# Changing an antibody against an ELMO domain-containing protein

The starting design is an antibody Fv that sits across a helical patch and neighbouring loops of an ELMO domain-containing protein from flowering plants (Mesangiospermae).

Target: MFLCIITESFQRLLNKQDGHRAEWEYPFAVAGINISFMLTQMLDLKAGYPSSLSGICFLQLLEDDEMAFDNLFCVAFQMMDAQWLAKRATYMEFNDVLKSTRMELELELALEGISSVKDLPAYNLLR

Starting design: VH: EVQLQESGPSLVKPSQTLSLTCSVTGDSITNGAWNWIRKFPGNKLEYMGYILTETLIYYSPSLKSRISITRDTSKNQHYLQLNSVTSEDTATYYCASGGRLNPMLLLYWGQGTTLTVSS VL: DIVMTQSHKFMSTSVGHRVSITCKASQDVGLFVAWYQQKPGQSPKLLIYWASRRFTGVPDRFTGSGSGTDFTLTISNVQSEDLADYFCQQNRYLPATFGGGTKLEIK

Computed backbone of the complex, before any changes:
């Protein structure tokens, strides 16, 4: 499931880059590792009860969906891609875009009316 | 509109257990988080904890050894228990409703009940 | 715990004036700051959440701003009923923590 979702997102990113070789190959691999690390930090998944609001929000989502982390990863990846393109970022701006992606994701998780990852406004980016 | 009302003793002796009740009307306590906050003499607010469900309860670290928050959904009430009180626990105690996924955003507060801990 | 500092414990102003109450977090709390108003003899009421969003029923003369560590509650066209204590609160991390409060007096 997780690999399947990432593979589809990766294929879409590769298709966007067919005319612009190299732009995505290096940032894409680095982005995946950094988004995974970002989510782990943001949600405070290392031990016990989370100490962050986003972690509390995520625990409530996980109660109804065992794939909540995998789905959130895909959403975060697509959010970062969207922000990267919208800002016309260079890879010197990678950490700035990652930080911005984290803040936007934290805000969406805290929205009223969210009961699953599919309710996040950014979930629409997966289509 | 959600309304909250605290009830309990106004005076407790040192080493005793404080027990407070928050009665909620206008919404079910199965919706969102239900919080306790206290305000000390000197105007300082302290967040104490919340209950979302019986398995999703948070206690502030400074109180964790002494505090218990429970609920009774059939009475639409939630409760604060604070063990081994001292004069430093003298404060006005509030219950408050939190948001569904943001338990610490305090949407509506009760009237507050003042507790004095004195021999 | 994240310390929320309101550097002015006491402020005084006049009806019709503008006042700004500041709050500083000891670390980055993003936009997850709320402001509460407590009038004498009353319980606190939520004014602002997510740094700048007004809660239901709050007059538009109350505005919030800031992000990261520095936050401001601005009251324009101050009214006599705005006499209250104002508290900021971060709610990005547990436990939520409050500022020490700013008491606004109206001449």
């Amino acid at each position: 499931m997780f690999l399947c979702i990432i593979t589809e997102s990766f294929q879409r990113l590769l298709n966007k880059q067919d005319g612009h070789r190299a732009e995505w190959e290096y940032p894409f691999a680095v982005a995946g590792i950094n988004i995974s690390f970002m989510l782990t930090q943001m949600l405070d998944l290392k031990a016990g009860y989370p100490s962050s609001l986003s972690g509390i929000c995520f625990l409530q989502l996980l109660e109804d969906d065992e794939m909540a982390f995998d789905n959130l990863f895909c959403v975060a990846f697509q959010m970062m891609d969207a922000q990267w393109l919208a800002k016309r970022a260079t890879y010197m701006e990678f950490n700035d875009v990652l930080k911005s992606t984290r803040m936007e994701l934290e805000l969406e998780l805290a929205l009223e009316g969210i009961s699953s990852v599919k309710d996040l406004p950014a979930y629409n980016l997966l289509r | 509109e959600v309304q909250l009302q605290e009830s309990g003793p106004s005076l407790v002796k040192p080493s005793q257990t404080l027990s407070l009740t928050c009665s909620v009307t206008g919404d079910s306590i199965t919706n969102g988080a239900w919080n306790w906050i206290r305000k000390f003499p000197g105007n300082k607010l302290e967040y104490m904890g919340y209950i979302l469900t019986e398995t999703l309860i948070y206690y502030s670290p400074s109180l964790k050894s002494r505090i218990s928050i429970t609920r009774d959904t059939s009475k639409n009430q939630h409760y604060l228990q604070l063990n081994s009180v001292t004069s430093e626990d003298t404060a006005t105690y509030y219950c408050a409703s939190g948001g569904r996924l943001n338990p610490m955003l305090l949407l509506y507060w009760g009237q507050g009940t003042t507790l004095t801990v004195s021999s | 715990d994240i310390v929320m500092t309101q550097s002015h414990k006491f402020m005084s102003t006049s009806v019709g004036h503008r006042v700004s109450i500041t709050c500083k977090a000891s670390q980055d709390v993003g936009l997850f700051v709320a402001w509460y108003q407590q009038k004498p003899g009353q319980s606190p009421k939520l004014l602002i959440y997510w740094a700048s969003r007004r809660f239901t029923g709050v007059p538009d003369r109350f505005t919030g701003s800031g992000s990261g560590t520095d936050f401001t509650l601005t009251i324009s066209n101050v009214q006599s009923e705005d006499l209250a204590d104002y508290f900021c609160q971060q709610n990005r991390y547990l436990p939520a923590t409050f500022g020490g409060g700013t008491k606004l007096e109206i001449k």

Residues are numbered sequentially along each chain. All structures and binding outcomes here are computer predictions, not measurements.

The heavy chain covers target Tyr49, Ile56 and Gln60, while the light chain lies against the target's Ser51–Leu53 and Glu106–Leu111 stretches. Each round alters the template, meaning the best design so far.

## Heavy Ile57→Asn and Pro103→Leu

Heavy Ile57 grazes target Tyr49, and heavy Pro103 rests on target Ile56. What happens with asparagine and leucine in their places?

Predicted binding is much weaker. No reliable pose emerges, so the contacts cannot say which change is responsible.

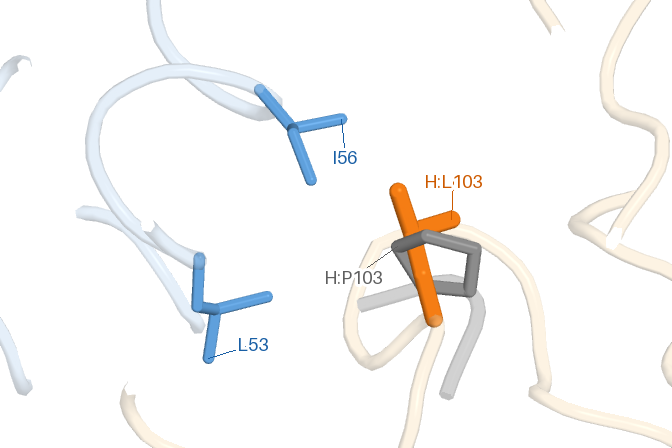
Heavy Pro103→Leu near target Leu53 and Ile56, with the old side chain gray, the new one orange and target residues blue. In every panel, a dashed line is a polar contact in that particular model; a bond that most other predictions lack is treated as absent in the text.

## Light Gly30→Ala and Tyr93→Glu

Light Gly30 brushes target Met103, and light Tyr93 lies against target Ser52. How do an added methyl and an acid fare?

The result is a large predicted loss, with the antibody's placement uncertain. Glutamate may be a poor substitute for the ring's broad surface.

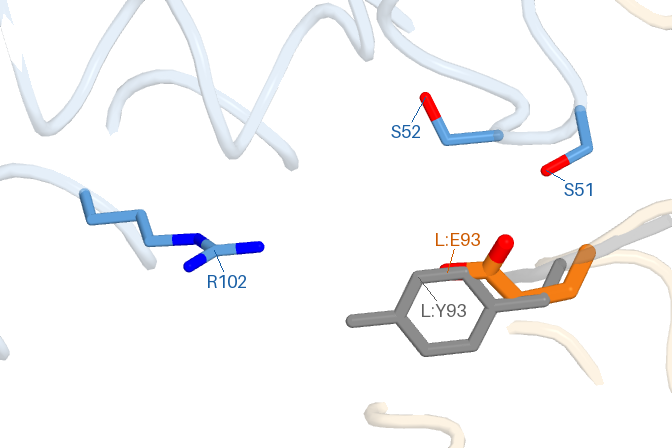
Light Tyr93→Glu beside target Ser51, Ser52 and Arg102.

## Light Asp28→Arg and Phe32→Tyr

Light Asp28 just reaches target Lys99, while light Phe32 nestles among target Leu53, Glu106 and Leu107. What do a reversed charge and an extra hydroxyl do?

This design is predicted to bind worse, and its pose is unclear. Arginine might repel the lysine, or the hydroxyl might crowd a largely nonpolar site.

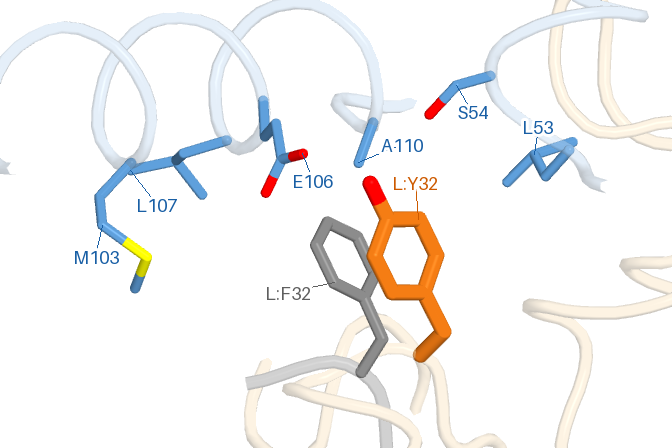
Light Phe32→Tyr among target Leu53, Glu106 and Leu107.

## Heavy Tyr50→Trp, light Asp28→Pro and Leu31→Met

Heavy Tyr50 hydrogen-bonds to target Tyr49 and touches target Ile56. Light Asp28 skims target Lys99, and light Leu31 meets target Leu107. What follows from replacing all three?

The combination is predicted to be very damaging. Tryptophan is bulkier and proline constrains a loop, but without a dependable pose these remain guesses.

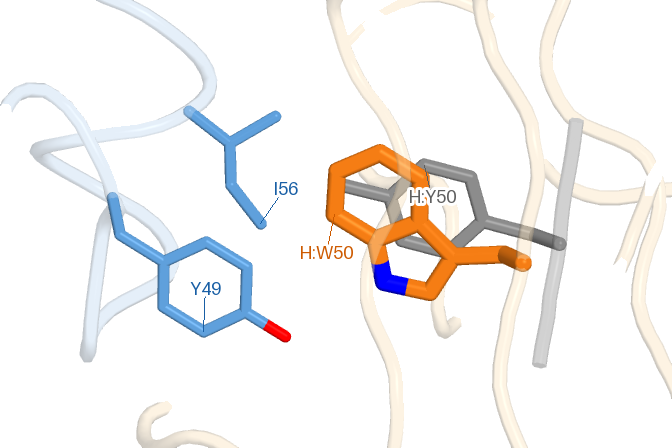
Heavy Tyr50→Trp beside target Tyr49 and Ile56.

## Heavy Leu52→Lys and light Arg92→Gln

Heavy Leu52 leans on target Gln60. Light Arg92 forms a salt bridge with target Glu106 and a backbone hydrogen bond with target Leu53, though it sits near the like-charged target Arg102. What comes of adding one positive charge and removing another?

Predicted binding falls sharply, leaving no trustworthy pose. Glutamine cannot keep the salt bridge, which may matter more than relieving the repulsion.

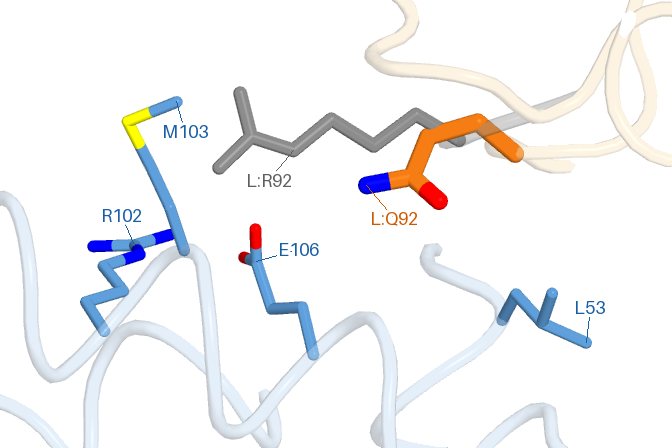
Light Arg92→Gln near target Leu53, Arg102 and Glu106.

## Heavy Pro103→Val and Leu107→His

Heavy Pro103 sits on target Ile56, whereas heavy Leu107 has no lasting target contact. How do valine and histidine compare?

They bring a large predicted gain, and both enter the template. Val103 still meets target Ile56, and His107 stays off the target. Heavy Leu56 now lies against target Tyr49, while heavy Leu101 loses its packing with target Gln60 and Ile114. Perhaps valine frees the loop while staying more compact than the leucine tried earlier, though histidine could also act indirectly.

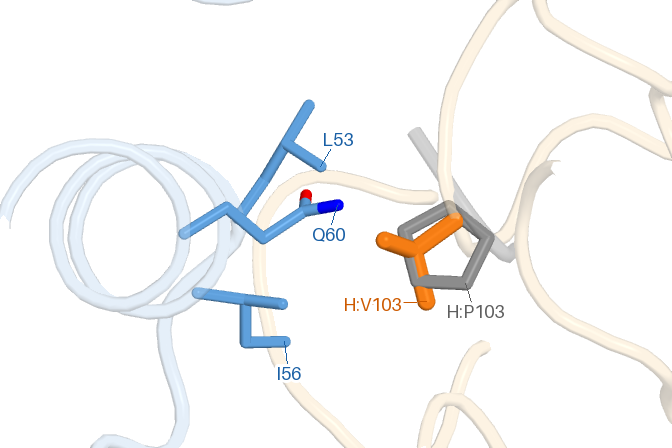
Heavy Pro103→Val near target Leu53, Ile56 and Gln60.

## Heavy Leu56→Val, light Arg92→Gln and Tyr93→Val

Heavy Leu56 contacts target Tyr49, and light Arg92 pairs with target Glu106. Light Tyr93 touches target Ser52 and now hydrogen-bonds to target Arg102. Where do three smaller side chains leave the design?

It is predicted to bind far worse and cannot be placed with confidence. Losing both the salt bridge and the tyrosine's hydrogen bond is a plausible cause.

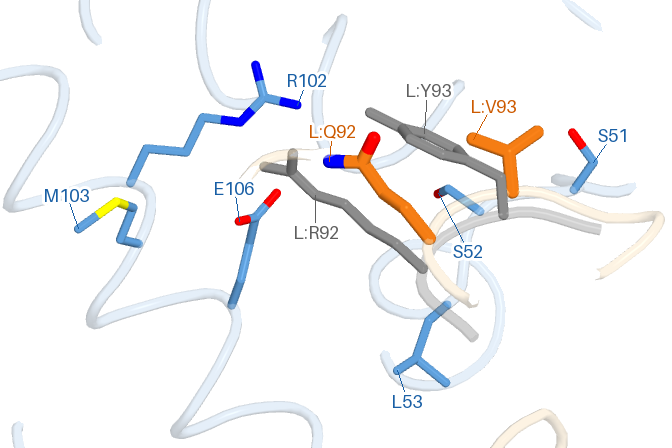
Light Arg92→Gln and Tyr93→Val near target Ser52, Arg102 and Glu106.

## Heavy Thr55→Arg, Leu101→Arg and Asn102→Thr

Heavy Thr55 has no steady contact, heavy Leu101 grazes target Glu112, and heavy Asn102 touches target Leu53. What do two arginines and a threonine bring?

Predicted binding is stronger, and all three are carried forward. Arg55 forms a salt bridge with target Glu63, Arg101 brushes target Gln60 and Ile114, and Thr102 makes no lasting contact. Light Tyr93 loses its hydrogen bond to target Arg102. Positive charge probably suits this acidic side of the site, although no change is tested alone.

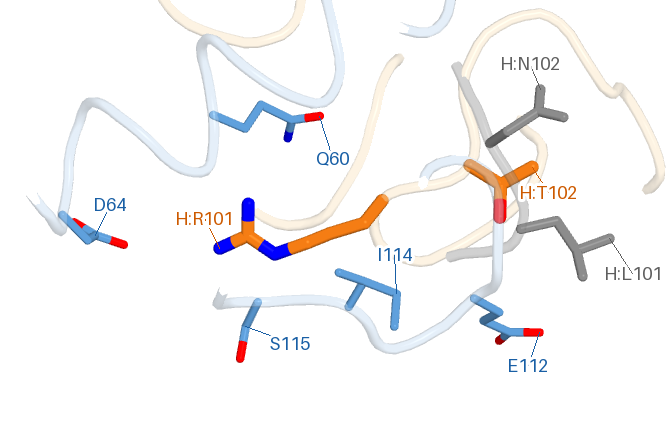
Heavy Leu101→Arg and Asn102→Thr near target Gln60, Glu112 and Ile114, with the old binder laid onto the new pose.

## Heavy Leu56→Gly and light Phe32→Met

Heavy Leu56 now skims target Tyr49, Leu59 and Glu63, and light Phe32 still spans target Leu53, Glu106 and Leu107. What is the effect of glycine and a flexible methionine?

The pair is predicted to diminish binding. Met32 keeps only target Leu53, Gly56 just reaches target Tyr49, and heavy Tyr58 loses its packing there. Light Tyr93 regains its bond to target Arg102, apparently too little to offset the lost surface.

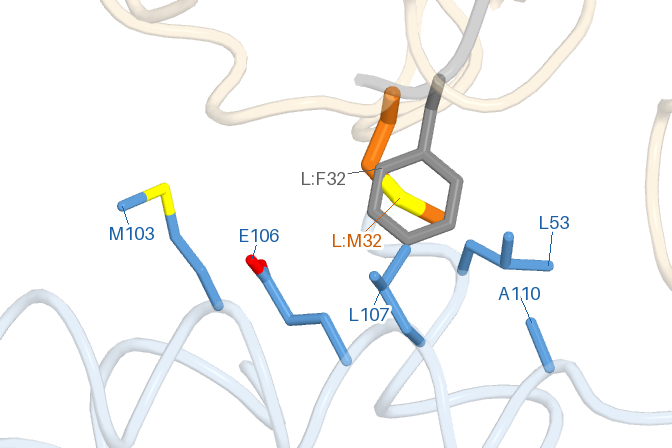
Light Phe32→Met among target Leu53, Glu106 and Leu107.

## Heavy Leu56→Thr, Arg100→Tyr and light Tyr93→Leu

Heavy Leu56 lightly touches target Tyr49, Leu59 and Glu63, heavy Arg100 brushes target Glu112 and Gly113, and light Tyr93 rests on target Ser52. How does this triple exchange fare?

A large predicted loss follows, with no settled pose. Removing a positive charge near target Glu112 may contribute, as may losing the light-chain ring.

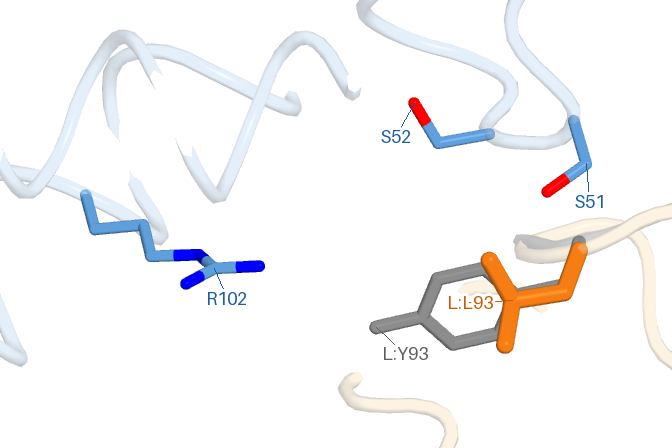
Light Tyr93→Leu beside target Ser51, Ser52 and Arg102.

## Heavy Leu52→Ala and light Phe32→Leu

Heavy Leu52 meets target Gln60, and light Phe32 lies among target Leu53, Glu106 and Leu107. What if both shrink but stay nonpolar?

Predicted binding is far weaker, although light Tyr93 again bonds to target Arg102. Ala52 scarcely reaches target Gln60, and Leu32 loses target Leu107. Both sites probably need more bulk.

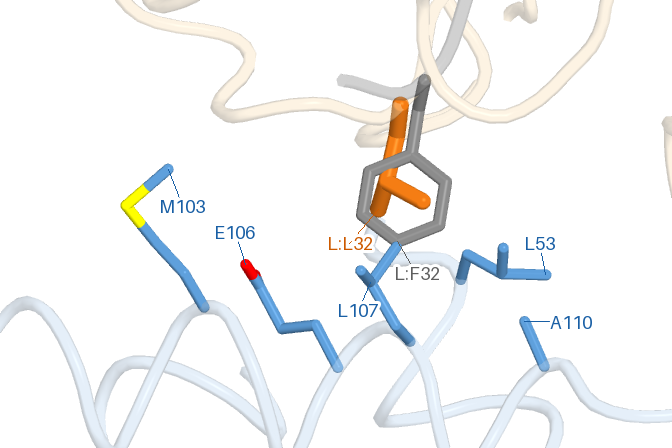
Light Phe32→Leu among target Leu53, Glu106 and Leu107.

## Heavy Trp34→Ser and light Asn91→Asp

Heavy Trp34 has no steady target contact, and light Asn91 only grazes target Leu53. What happens when these become serine and aspartate?

The pair is predicted to be advantageous and joins the template. Neither residue gains a contact, but heavy Arg100 now hydrogen-bonds to target Gln60 and Glu112, while heavy Met104 leaves target Leu53. The effect looks indirect, perhaps a resettling of the heavy CDR-H3 loop.

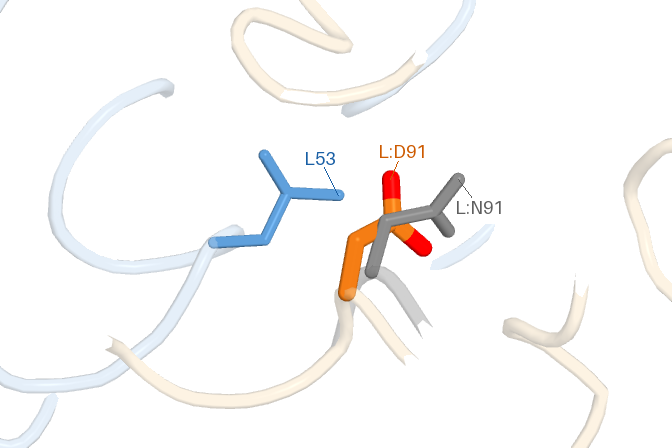
Light Asn91→Asp beside target Leu53.

## Heavy Gly32→Arg, Thr102→Asn and light Asp91→Asn

Heavy Gly32 is off the target, heavy Thr102 now hydrogen-bonds to target Glu112 through side chain and backbone, and light Asp91 skims target Leu53. What do an arginine and two reversions do?

They are predicted to be tolerated, with little difference, and the template stays. Arg32 finds no partner, and Asn91 still skims target Leu53. Asn102 keeps the backbone bond and touches that leucine too, while light Leu31 gains target Leu107. This packing may balance the hydrogen bonds lost by heavy Arg100 and position 102.

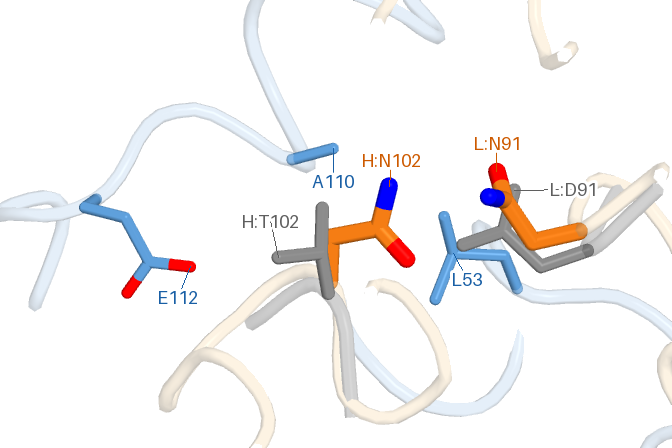
Heavy Thr102→Asn and light Asp91→Asn near target Leu53, Ala110 and Glu112.

## Heavy Thr102→Ile and light Gly30→Ile

Heavy Thr102 bonds to target Glu112, and light Gly30 brushes target Met103. How does isoleucine serve at both?

Here the design is predicted to bind worse. Light Ile30 gains packing with target Met103, Glu106 and Leu107, but heavy Ile102 loses steady contact, and heavy Arg100 gives up bonds to target Gln60 and Glu112. The new nonpolar contacts seem not to repay the polar ones.

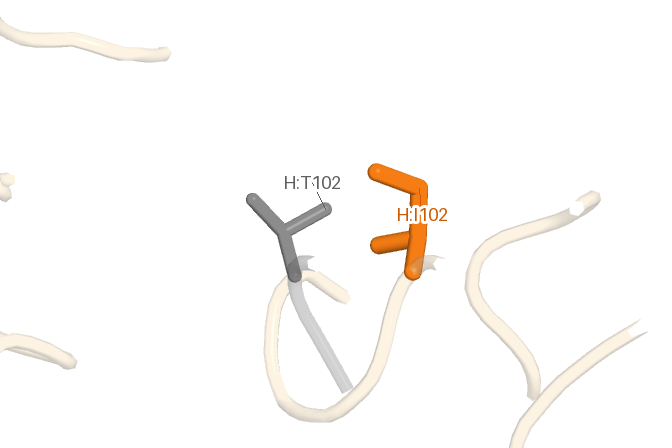
Heavy Thr102→Ile, with the old binder laid onto the new pose and no target residue close enough to draw.

## Light Trp50→Ile and Arg92→Tyr

Light Trp50 covers target Leu107, Ala110 and Leu111, and light Arg92 pairs with target Glu106. What comes of removing one aromatic side chain and adding another?

The outcome is a predicted loss. Tyr92 fits against target Ser52–Ser54 and hydrogen-bonds to target Ser54 and Glu106, but Ile50 only grazes target Leu107. Heavy Arg100 also loses its bonds to target Gln60. The missing tryptophan surface and salt bridge may outweigh the new contacts.

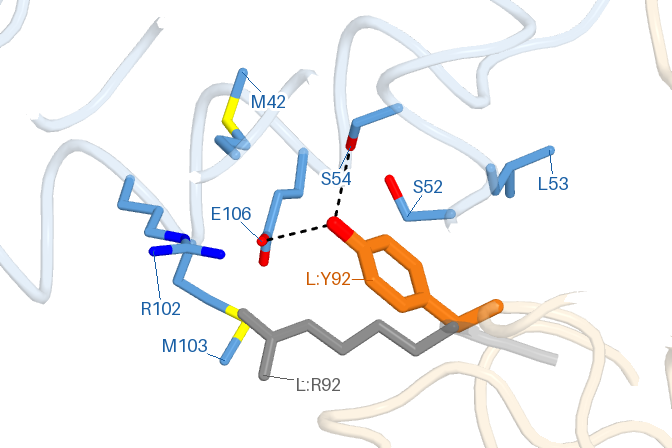
Light Arg92→Tyr near target Leu53, Ser54, Arg102 and Glu106.

## The resulting design

The best design carries heavy Trp34→Ser, Thr55→Arg, Leu101→Arg, Asn102→Thr, Pro103→Val and Leu107→His, plus light Asn91→Asp. It is predicted to bind far better than the start, with a confidently modelled interface.

Final design: VH: EVQLQESGPSLVKPSQTLSLTCSVTGDSITNGASNWIRKFPGNKLEYMGYILTERLIYYSPSLKSRISITRDTSKNQHYLQLNSVTSEDTATYYCASGGRRTVMLLHYWGQGTTLTVSS VL: DIVMTQSHKFMSTSVGHRVSITCKASQDVGLFVAWYQQKPGQSPKLLIYWASRRFTGVPDRFTGSGSGTDFTLTISNVQSEDLADYFCQQDRYLPATFGGGTKLEIK

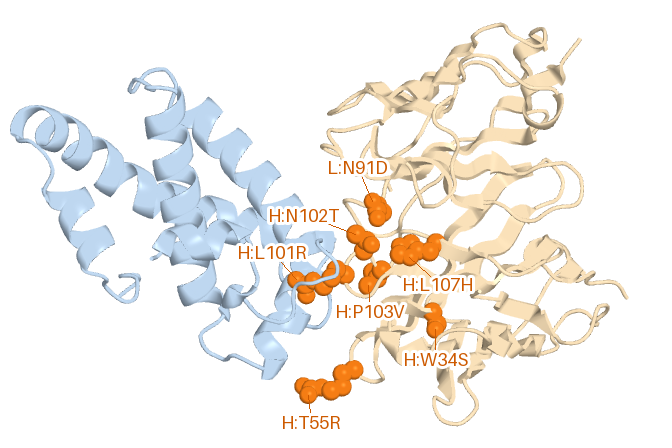
The whole final complex, with the target pale blue, the binder pale orange and side chains that differ from the start as orange spheres.

## What does this target want?

Because the changes come in groups, preferences at single positions are inferences. On the heavy chain, the predictions favor Arg100, Arg101 and a small polar residue at 102, which hydrogen-bond around target Gln60 and Glu112. They also favor compact Val103 on target Ile56, leucines at 52 and 56 against target Gln60 and Leu59, and Tyr50 and Tyr58 over target Ile56 and Tyr49. The salt bridge from heavy Arg55 is absent from the final interface, so its role is less certain.

On the light chain, they favor Phe32 and Trp50 over the nonpolar patch around target Leu107, Arg92 opposite target Glu106, and Tyr93 and Leu94 along target Ser51 and Ser52.

They weigh against shrinking these packing residues, adding a hydroxyl to light Phe32, removing the charge of light Arg92, or trading the heavy loop's hydrogen bonds for nonpolar bulk at position 102.